# Reading the interface of a minibinder on an HPt domain

The binder covers a largely helical surface of an HPt domain-containing protein from *Croceibacter atlanticus*. A hydrophobic patch of isoleucine, leucine and phenylalanine is bordered by acidic side chains, with lysine, proline and asparagine along one flank.

Target sequence: MYNLNDIKDIANGDQEFLRTLIKTFIVEVPPDANGLSEAVENGNAALAYQYAHKLKPNLKSFGLNLDFEIGVIENWSERKTEQENAAKASLAISSTIHKVIKSLREDYSL

Starting binder, 76 residues: MEELIEEFHEKFKPGKGLLIAAKAIRDLYRSGRIDPEEVREKLERVGRYVIEANGRDDPELRRALEELIERILEEL

The predicted pose of the binder on its target:
């Protein structure tokens, strides 16, 4: 579901920093996920692209395998696929993020 | 700080980002948990992570990261 190897490498054995990195993801990512979902619902492909690009590096840093779904959002903004495919991808992104955050809270007592 | 990092991400579009890490470092600094030298050390390690994740040593990316880190430190 998630992979913290990159985050742990950044933390370099500093457990307080590791916990702070995880907490920051939990706090900062959901607003961007919500923004993406709203943009897709409203048919605003340009804004959806901006949120997807903002999310992408943060999701990859936590080892979330959402590259396909992000790509669907990008294809929609490039008129290579339909809004209903973007909506499915957006739901998958949001669902995965919420599941990962729940797991992170449980695994790290946050 | 966030604007500087977002401009960097927009210009270089690195494969993995540093915004989460930079915010975490700032939180530790503002809470008195680390000092400015520790802030620099952590930011430099994040920078190496971003360069390594890029997969190829890019002198312009490296230089831009070094400048970004200095500007972040000046804002603290």
């Amino acid at each position: 579901m998630y992979n913290l190897n990159d985050i742990k490498d950044i933390a370099n054995g500093d457990q307080e920093f590791l916990r702070t990195l995880i907490k920051t993801f939990i706090v900062e990512v959901p607003p961007d996920a919500n923004g993406l979902s709203e943009a897709v619902e409203n048919g605003n492909a340009a804004l959806a692209y901006q949120y997807a690009h903002k999310l992408k590096p943060n999701l990859k840093s936590f080892g979330l395998n959402l590259d396909f779904e992000i790509g669907v959002i990008e294809n929609w903004s490039e008129r290579k696929t339909e809004q209903e495919n973007a909506a499915k991808a957006s739901l998958a992104i949001s669902s995965t993020i919420h599941k990962v955050i729940k797991s992170l809270r449980e695994d790290y007592s946050l | 700080m966030e604007e500087l990092i977002e401009e960097f991400h927009e210009k270089f579009k690195p494969g993995k980002g540093l915004l989460i890490a930079a915010k975490a470092i700032r939180d530790l600094y503002r809470s008195g948990r680390i000092d400015p030298e520790e802030v620099r050390e952590k930011l430099e390690r994040v920078g190496r992570y971003v360069i390594e994740a890029n997969g190829r040593d890019d002198p312009e990316l490296r230089r831009a990261l070094e400048e970004l880190i200095e500007r972040i430190l000046e804002e603290l």

All structures and outcomes here are computed predictions, not measurements.

On the binder's helix 2, Ile20, Ala24, Ile25 and Leu28 cover the target's Phe17, Thr20, Leu21, Thr24 and Phe25. Around them, binder Lys16, Lys23, Arg33, Lys42 and Arg45 form salt bridges with target Asp6, Glu28, Glu16, Asp14 and Asp9, respectively. Each round mutates the baseline, the best design so far, and is compared with it.

## Round 1: A21R

A21R is predicted to weaken binding greatly. The binder's Ala21, on helix 2, only grazes target Phe17 and Leu21. Arginine rests against Leu21 and hydrogen bonds to target Ser61, but the binder shifts, losing its salt bridges to target Asp6 and Glu28. A long, charged side chain probably cannot fit beside this hydrophobic patch without displacing its neighbours.

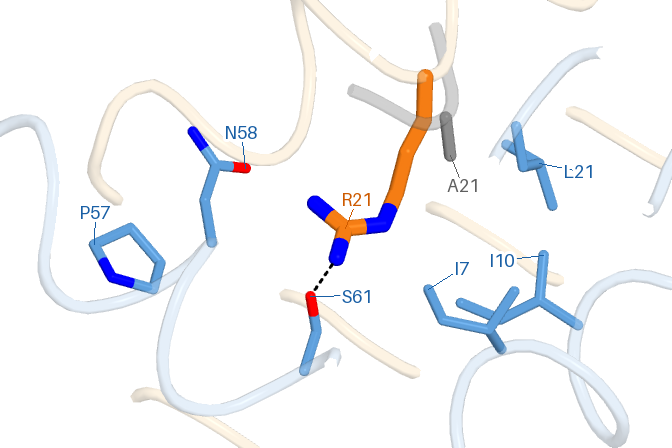
A21R near target Ile10, Leu21 and Ser61, with the old side chain gray, the new one orange and target residues blue. Only one of the repeated predictions is pictured each time, with dashes for its possible hydrogen bonds; the description keeps to bonds found in a majority of the models.

## Round 2: I25M+R45Q

I25M+R45Q is computed to be strongly unfavorable. Methionine on helix 2 keeps isoleucine's contact with target Phe17. On helix 3, binder Arg45 had gripped target Asp9 by both side chain and backbone, lain against Ile10 and hydrogen bonded to Asn12. Glutamine offers only hydrogen bonds to the backbone of target Ile10 and Ala11. Losing the charged network is the likelier cause, though neither mutation is tested alone.

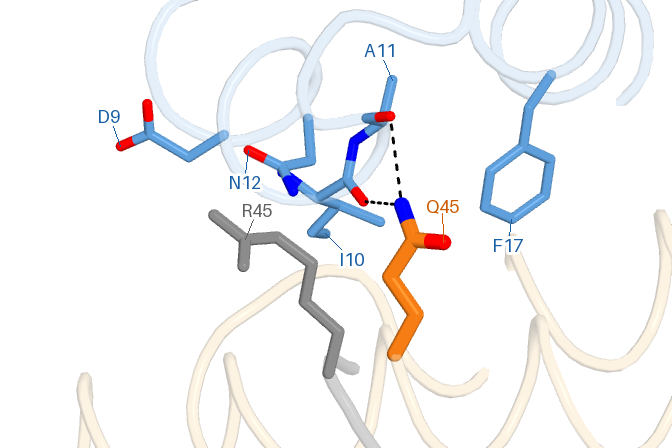
R45Q beside target Asp9, Ile10, Ala11 and Asn12.

## Round 3: Y49F

Y49F is expected to make little difference. This helix 3 ring loses its hydrogen bond to target Ser61, but still covers target Asp6 and Ile10 and now touches Asp9. The hydroxyl appears dispensable. The starting design remains the baseline.

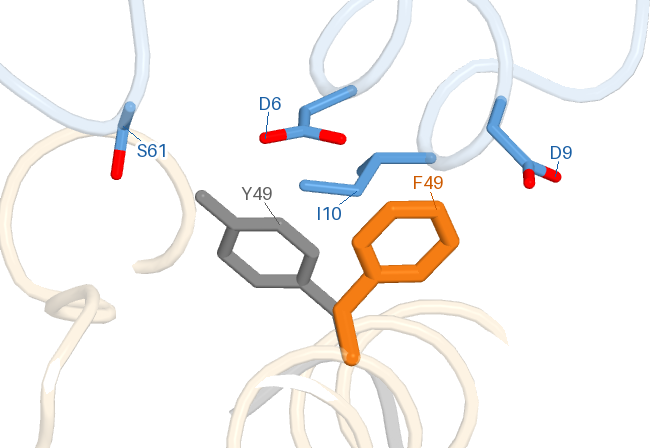
Y49F among target Asp6, Asp9, Ile10 and Ser61.

## Round 4: A21P+D27E+Y49H

Together, A21P+D27E+Y49H are predicted to strengthen binding. On helix 2, two marginal contacts become firmer: binder Pro21 settles against target Leu21, and the longer Glu27 reaches target Thr20. Binder His49 stays on target Ile10 and hydrogen bonds to Asp9 instead of Ser61.

Proline may supply compact nonpolar bulk where arginine was too much, and histidine offers a donor to an acidic edge, but their shares cannot be separated. All three enter the baseline.

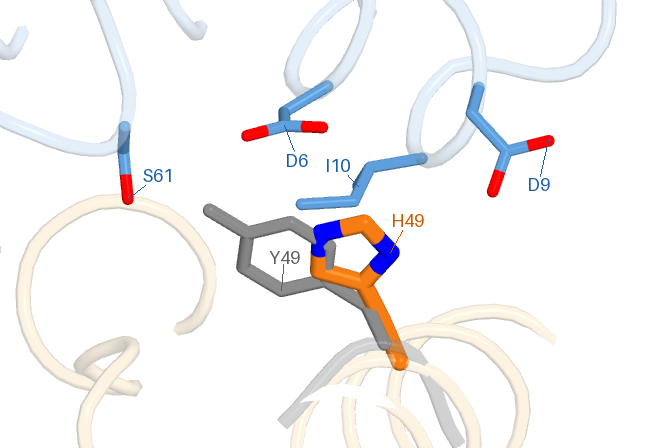
Y49H with target Asp6, Asp9, Ile10 and Ser61.

## Round 5: R62K

R62K leaves predicted binding about the same. Neither arginine nor lysine at this helix 4 position makes lasting contact with the target, and the charge is conserved. The mutation is not kept.

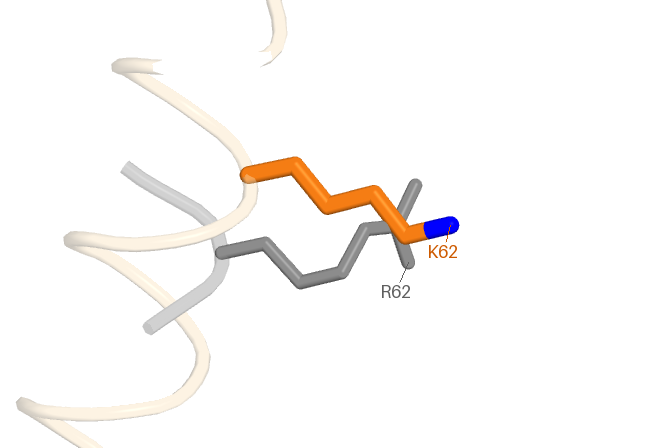
R62K, with no target residue near enough to draw.

## Round 6: G17V+A24P+L28V

G17V+A24P+L28V is expected to hurt badly. The variant cannot be placed reliably on the target, so only the old contacts offer clues. Binder Gly17 sat lightly by target Pro57 and Ser61, Ala24 against target Phe17, Thr20 and Leu21, and Leu28 across target Glu16, Phe17 and Thr20. A mid-helix proline and two β-branched valines could well distort helix 2, which carries all three.

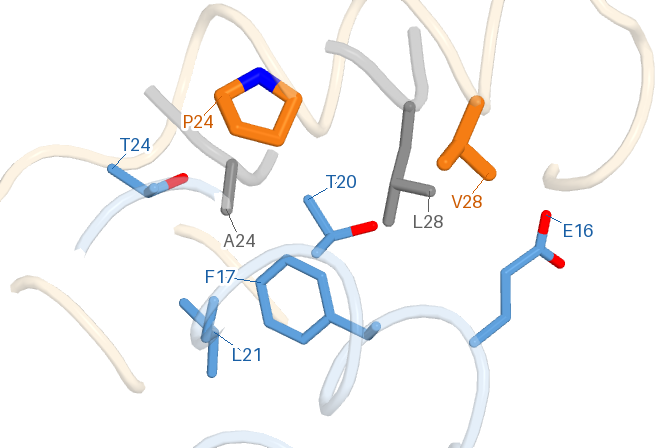
A24P and L28V with target Glu16, Phe17, Thr20 and Leu21.

## Round 7: K16L+I20F

The pair K16L+I20F is computed to be unfavorable. Early in helix 2, leucine gives up lysine's salt bridge to target Asp6 and hardly engages anything. Binder Phe20 retains isoleucine's contacts with target Thr24, Phe25 and Asn58 and adds Glu28 and Val29. Elsewhere, binder Glu52 approaches the like-charged target Asp9. Either mutation could be responsible, and wider contact evidently does not guarantee improvement.

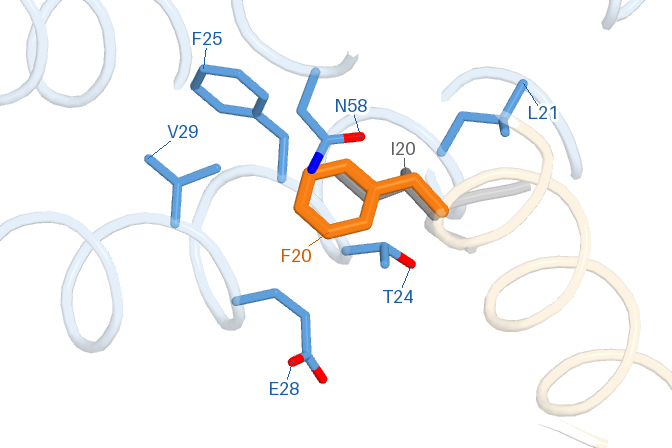
I20F among target Thr24, Phe25, Glu28, Val29 and Asn58.

## Round 8: K16S+K42A+R45Q

K16S+K42A+R45Q is predicted to weaken binding sharply. Salt bridges to target Asp6, Asp14 and Asp9 disappear together, as does the contact between Lys42, on the binder's helix 3, and target Phe17. Binder Gln45 manages a hydrogen bond to the backbone of target Ile10. Removing so much positive charge probably leaves the binder poorly matched to the acidic rim.

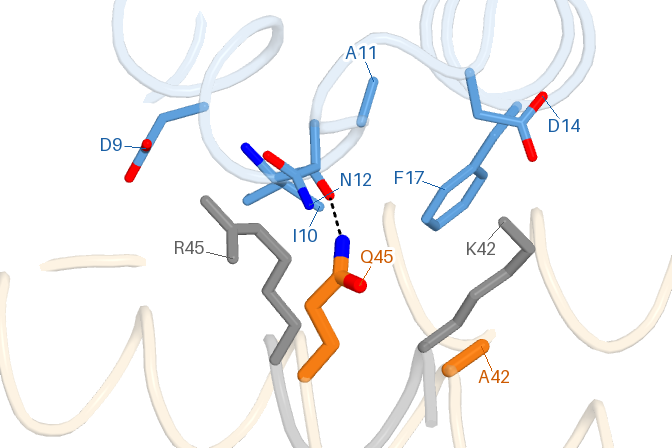
R45Q and K42A near target Asp9, Ile10, Asn12, Asp14 and Phe17.

## Round 9: L28F

L28F is computed to be roughly neutral. Phenylalanine covers target Glu16, Phe17 and Thr20 just as leucine does. Changes elsewhere may cancel out: binder His49 gains a hydrogen bond to target Asp6, for instance, while binder Lys42 loses its salt bridge to target Asp14. The baseline keeps leucine.

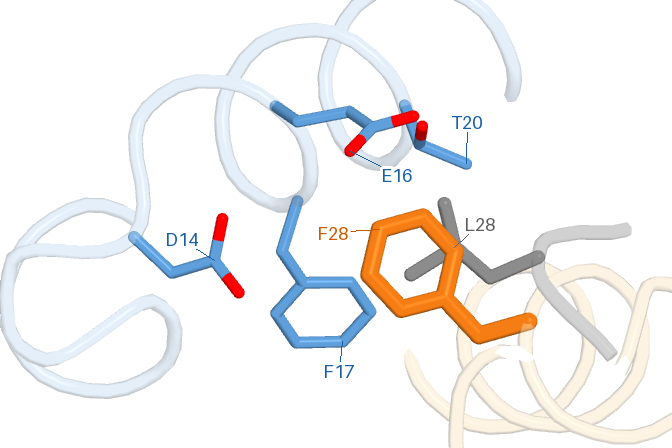
L28F beside target Asp14, Glu16, Phe17 and Thr20.

## Round 10: A24L+E27K+V46L

With A24L+E27K+V46L, predicted binding weakens greatly. No dependable binding arrangement emerges. Binder Ala24 was already against the target's hydrophobic patch, so leucine may simply not fit. The charge reversal at binder position 27, beside target Thr20, could also contribute, as could enlarging Val46 on the binder's helix 3, which only brushed target Ile10.

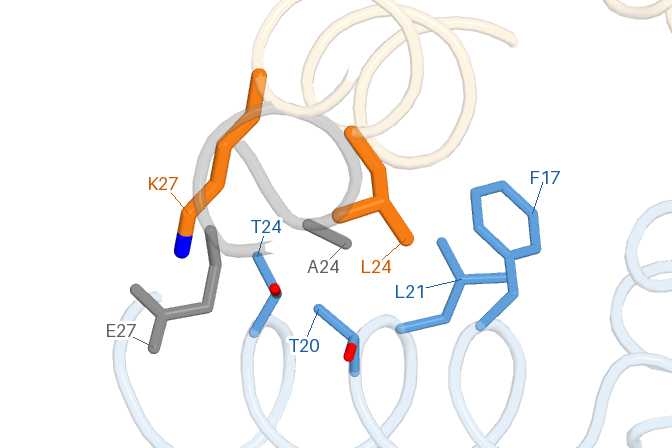
A24L and E27K with target Phe17, Thr20, Leu21 and Thr24.

## Round 11: L28F+R33G

L28F+R33G is expected to hurt. Glycine in the binder's loop removes Arg33's packing and salt bridge with target Glu16. Binder Phe28 now touches target Asp14 instead of Thr20, and binder Pro21 and Ala24 lose contact with target Leu21 and Phe17, respectively. Since L28F alone was neutral, R33G is implicated, at least in this pairing, perhaps through lost charge or a looser loop.

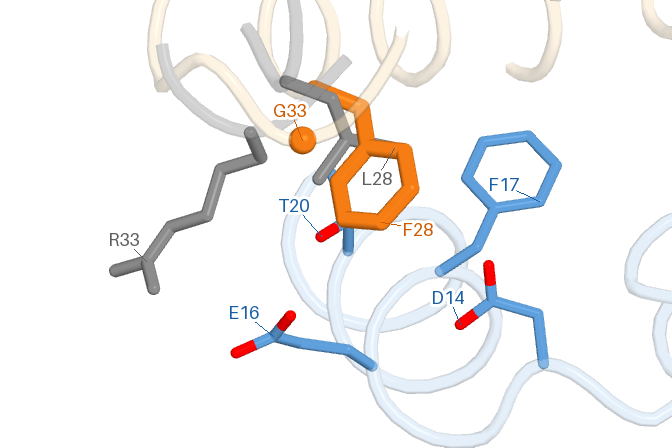
L28F and R33G near target Asp14, Glu16, Phe17 and Thr20.

## Round 12: A24T+E27P

A24T+E27P is computed to be highly unfavorable. The binder moves: its residue 24 leaves target Phe17, Thr20 and Leu21 for target Lys23 and Thr24, hydrogen bonding to the latter. Binder Pro27 has no stable contact, and binder Ile20 lets go of target Thr24 and Asn58. Branching at a tight site, a proline late in the helix, or both may push helix 2 out of register.

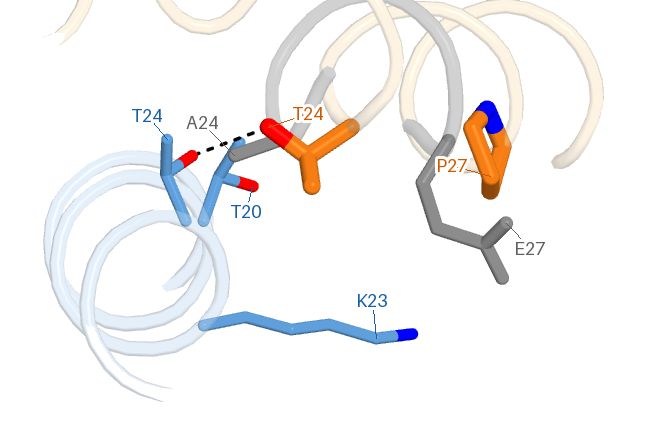
A24T and E27P near target Thr20, Lys23 and Thr24, with the old binder laid onto the new pose.

## Round 13: L19K+D35S+I51L

Predicted binding is essentially unchanged by L19K+D35S+I51L. Binder positions 35, in a loop, and 51, on helix 3, have no steady partner before or after. Lys19 on helix 2 comes near the like-charged target Lys54, with no evident net cost. None is carried forward.

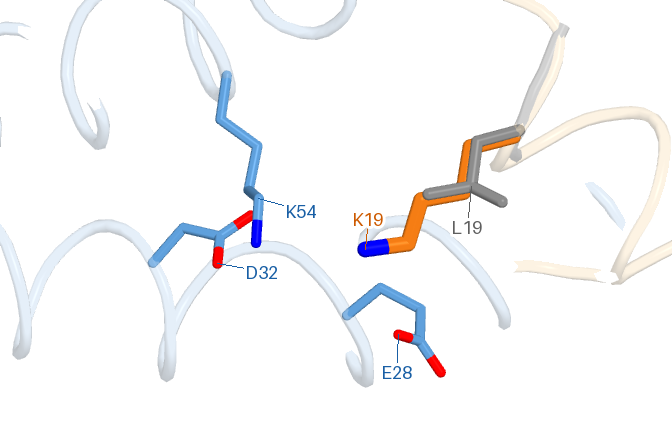
L19K with target Glu28, Asp32 and Lys54.

## Round 14: K16P+R45K+V46N

K16P+R45K+V46N is predicted to weaken binding. Binder Lys45 preserves the salt bridge to target Asp9 but lacks arginine's hydrogen bonds to that residue's backbone and to target Asn12. Binder Asn46 leans on target Ile10, and Pro16 forfeits the salt bridge to target Asp6. Arginine's multiple donors may matter beyond its charge, although the accompanying mutations cloud that reading.

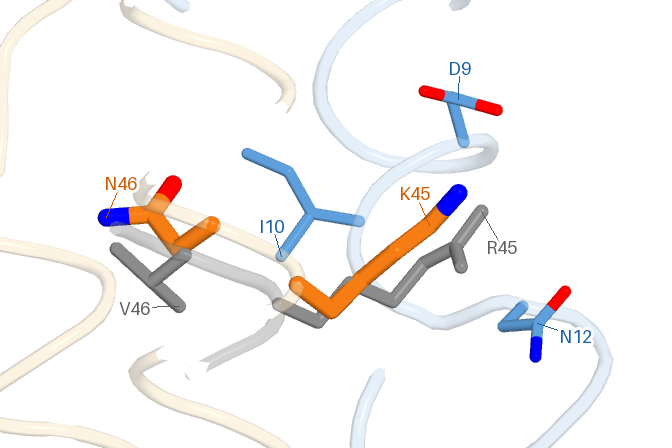
R45K and V46N beside target Asp9, Ile10 and Asn12.

## Round 15: I20N+R45N

The computed effect of I20N+R45N is unfavorable. Binder Asn20 gains a hydrogen bond to target Asn58 but loses contact with target Phe25. Binder Asn45 reduces the arginine network to a hydrogen bond with the backbone of target Ile10. Short amides seem poor replacements for hydrophobic packing at one site and a long, charged side chain at the other.

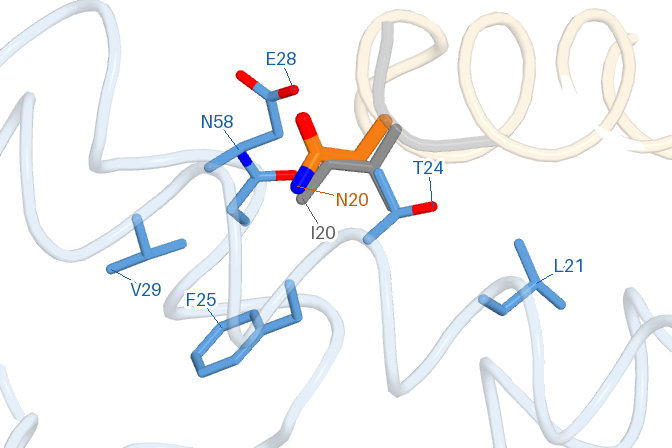
I20N among target Leu21, Thr24, Phe25 and Asn58.

## Round 16: H9S+L19Y

H9S+L19Y is expected to help. Neither binder position 9, on helix 1, nor 19, on helix 2, holds a steady target contact before or after, and binder Lys16 loses its salt bridge to target Asp6. The contacts do not explain the gain. Both mutations join the baseline.

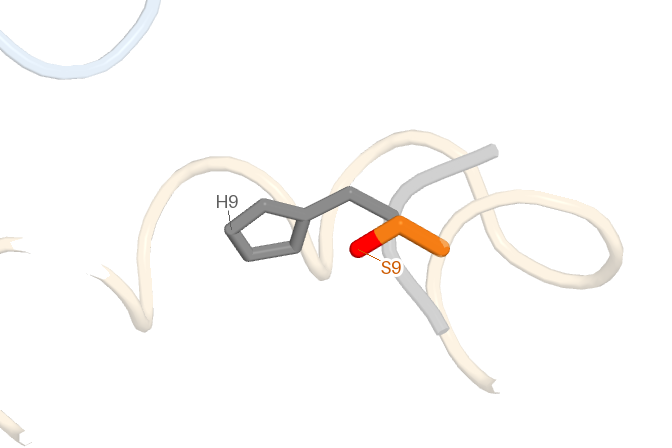
H9S, with no target residue close enough to show.

## Round 17: K16M

K16M is predicted to strengthen binding. In this baseline, binder Lys16 merely skims target His53 and Pro57. Methionine lies against target Lys54 and Pro57, and its backbone hydrogen bonds to target Asn58. Binder Tyr19 now meets Lys54 too. A flexible, uncharged chain plausibly suits the proline ring and lysine stem better than another positive charge does. Met16 is kept.

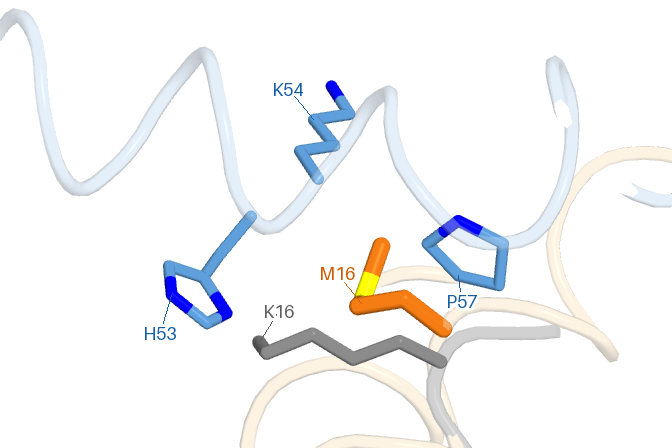
K16M beside target His53, Lys54 and Pro57.

## Round 18: A24N+K42L+R45Y

A24N+K42L+R45Y is expected to hurt severely. The complex is too uncertain for new contacts to be read. The mutations put a larger, polar residue where binder Ala24 met target Thr20 and Leu21, and remove the charges that paired with target Asp14 and Asp9. Any of these could contribute, and the baseline stands.

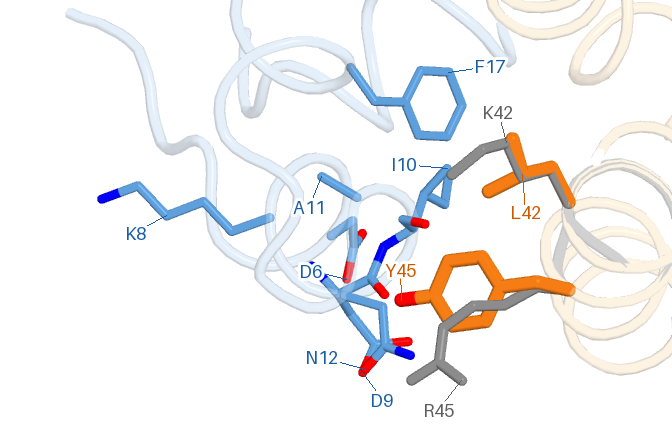
R45Y and K42L near target Asp9, Ile10, Asn12 and Phe17, with the variant laid onto the earlier design's pose.

## The resulting design

The best design comes from round 17 and carries H9S+K16M+L19Y+A21P+D27E+Y49H. It is predicted to bind far better than the start, through a confidently modelled interface in which binder Tyr19 also hydrogen bonds to target Lys54.

Final sequence: MEELIEEFSEKFKPGMGLYIPAKAIRELYRSGRIDPEEVREKLERVGRHVIEANGRDDPELRRALEELIERILEEL

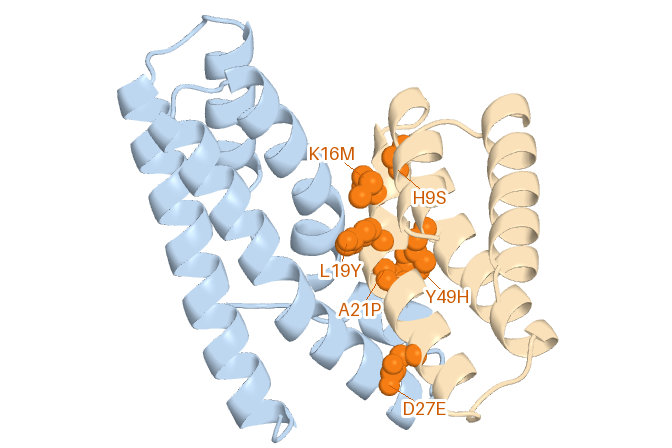
The whole final complex, with the target pale blue, the binder pale orange and side chains that differ from the start as orange spheres.

## What this target wants from a binder

The predictions favor a closely fitting, mostly nonpolar face on helix 2. Binder Ile20 covers target Thr24 and Phe25, compact Pro21 and Ala24 meet target Leu21, and Ile25 and Leu28 cover target Phe17, with phenylalanine tolerated at 28. Methionine at binder position 16, alongside Tyr19, extends this face to target Lys54 and Pro57. It is the only gain traced to a single mutation, and leucine, tried in a different background, did not make the same contacts.

Around that core, they favor positive partners for the acidic rim: binder Arg45 for target Asp9 and nearby Asn12, Arg33 for target Glu16, Lys42 for target Asp14, and the untested Lys23 for target Glu28. Every variant lacking Arg45 fared worse, though each carried other mutations. Binder position 49 accepts several rings over target Ile10. His49, Pro21, Glu27, Ser9 and Tyr19 are supported only as members of their combinations.

The predictions argue against arginine at binder position 21, stripping the rim's charged partners, and replacing Ala24, since every combination that altered it was strongly unfavorable. They favor new contacts that leave helix 2 seated and the Arg45 network intact.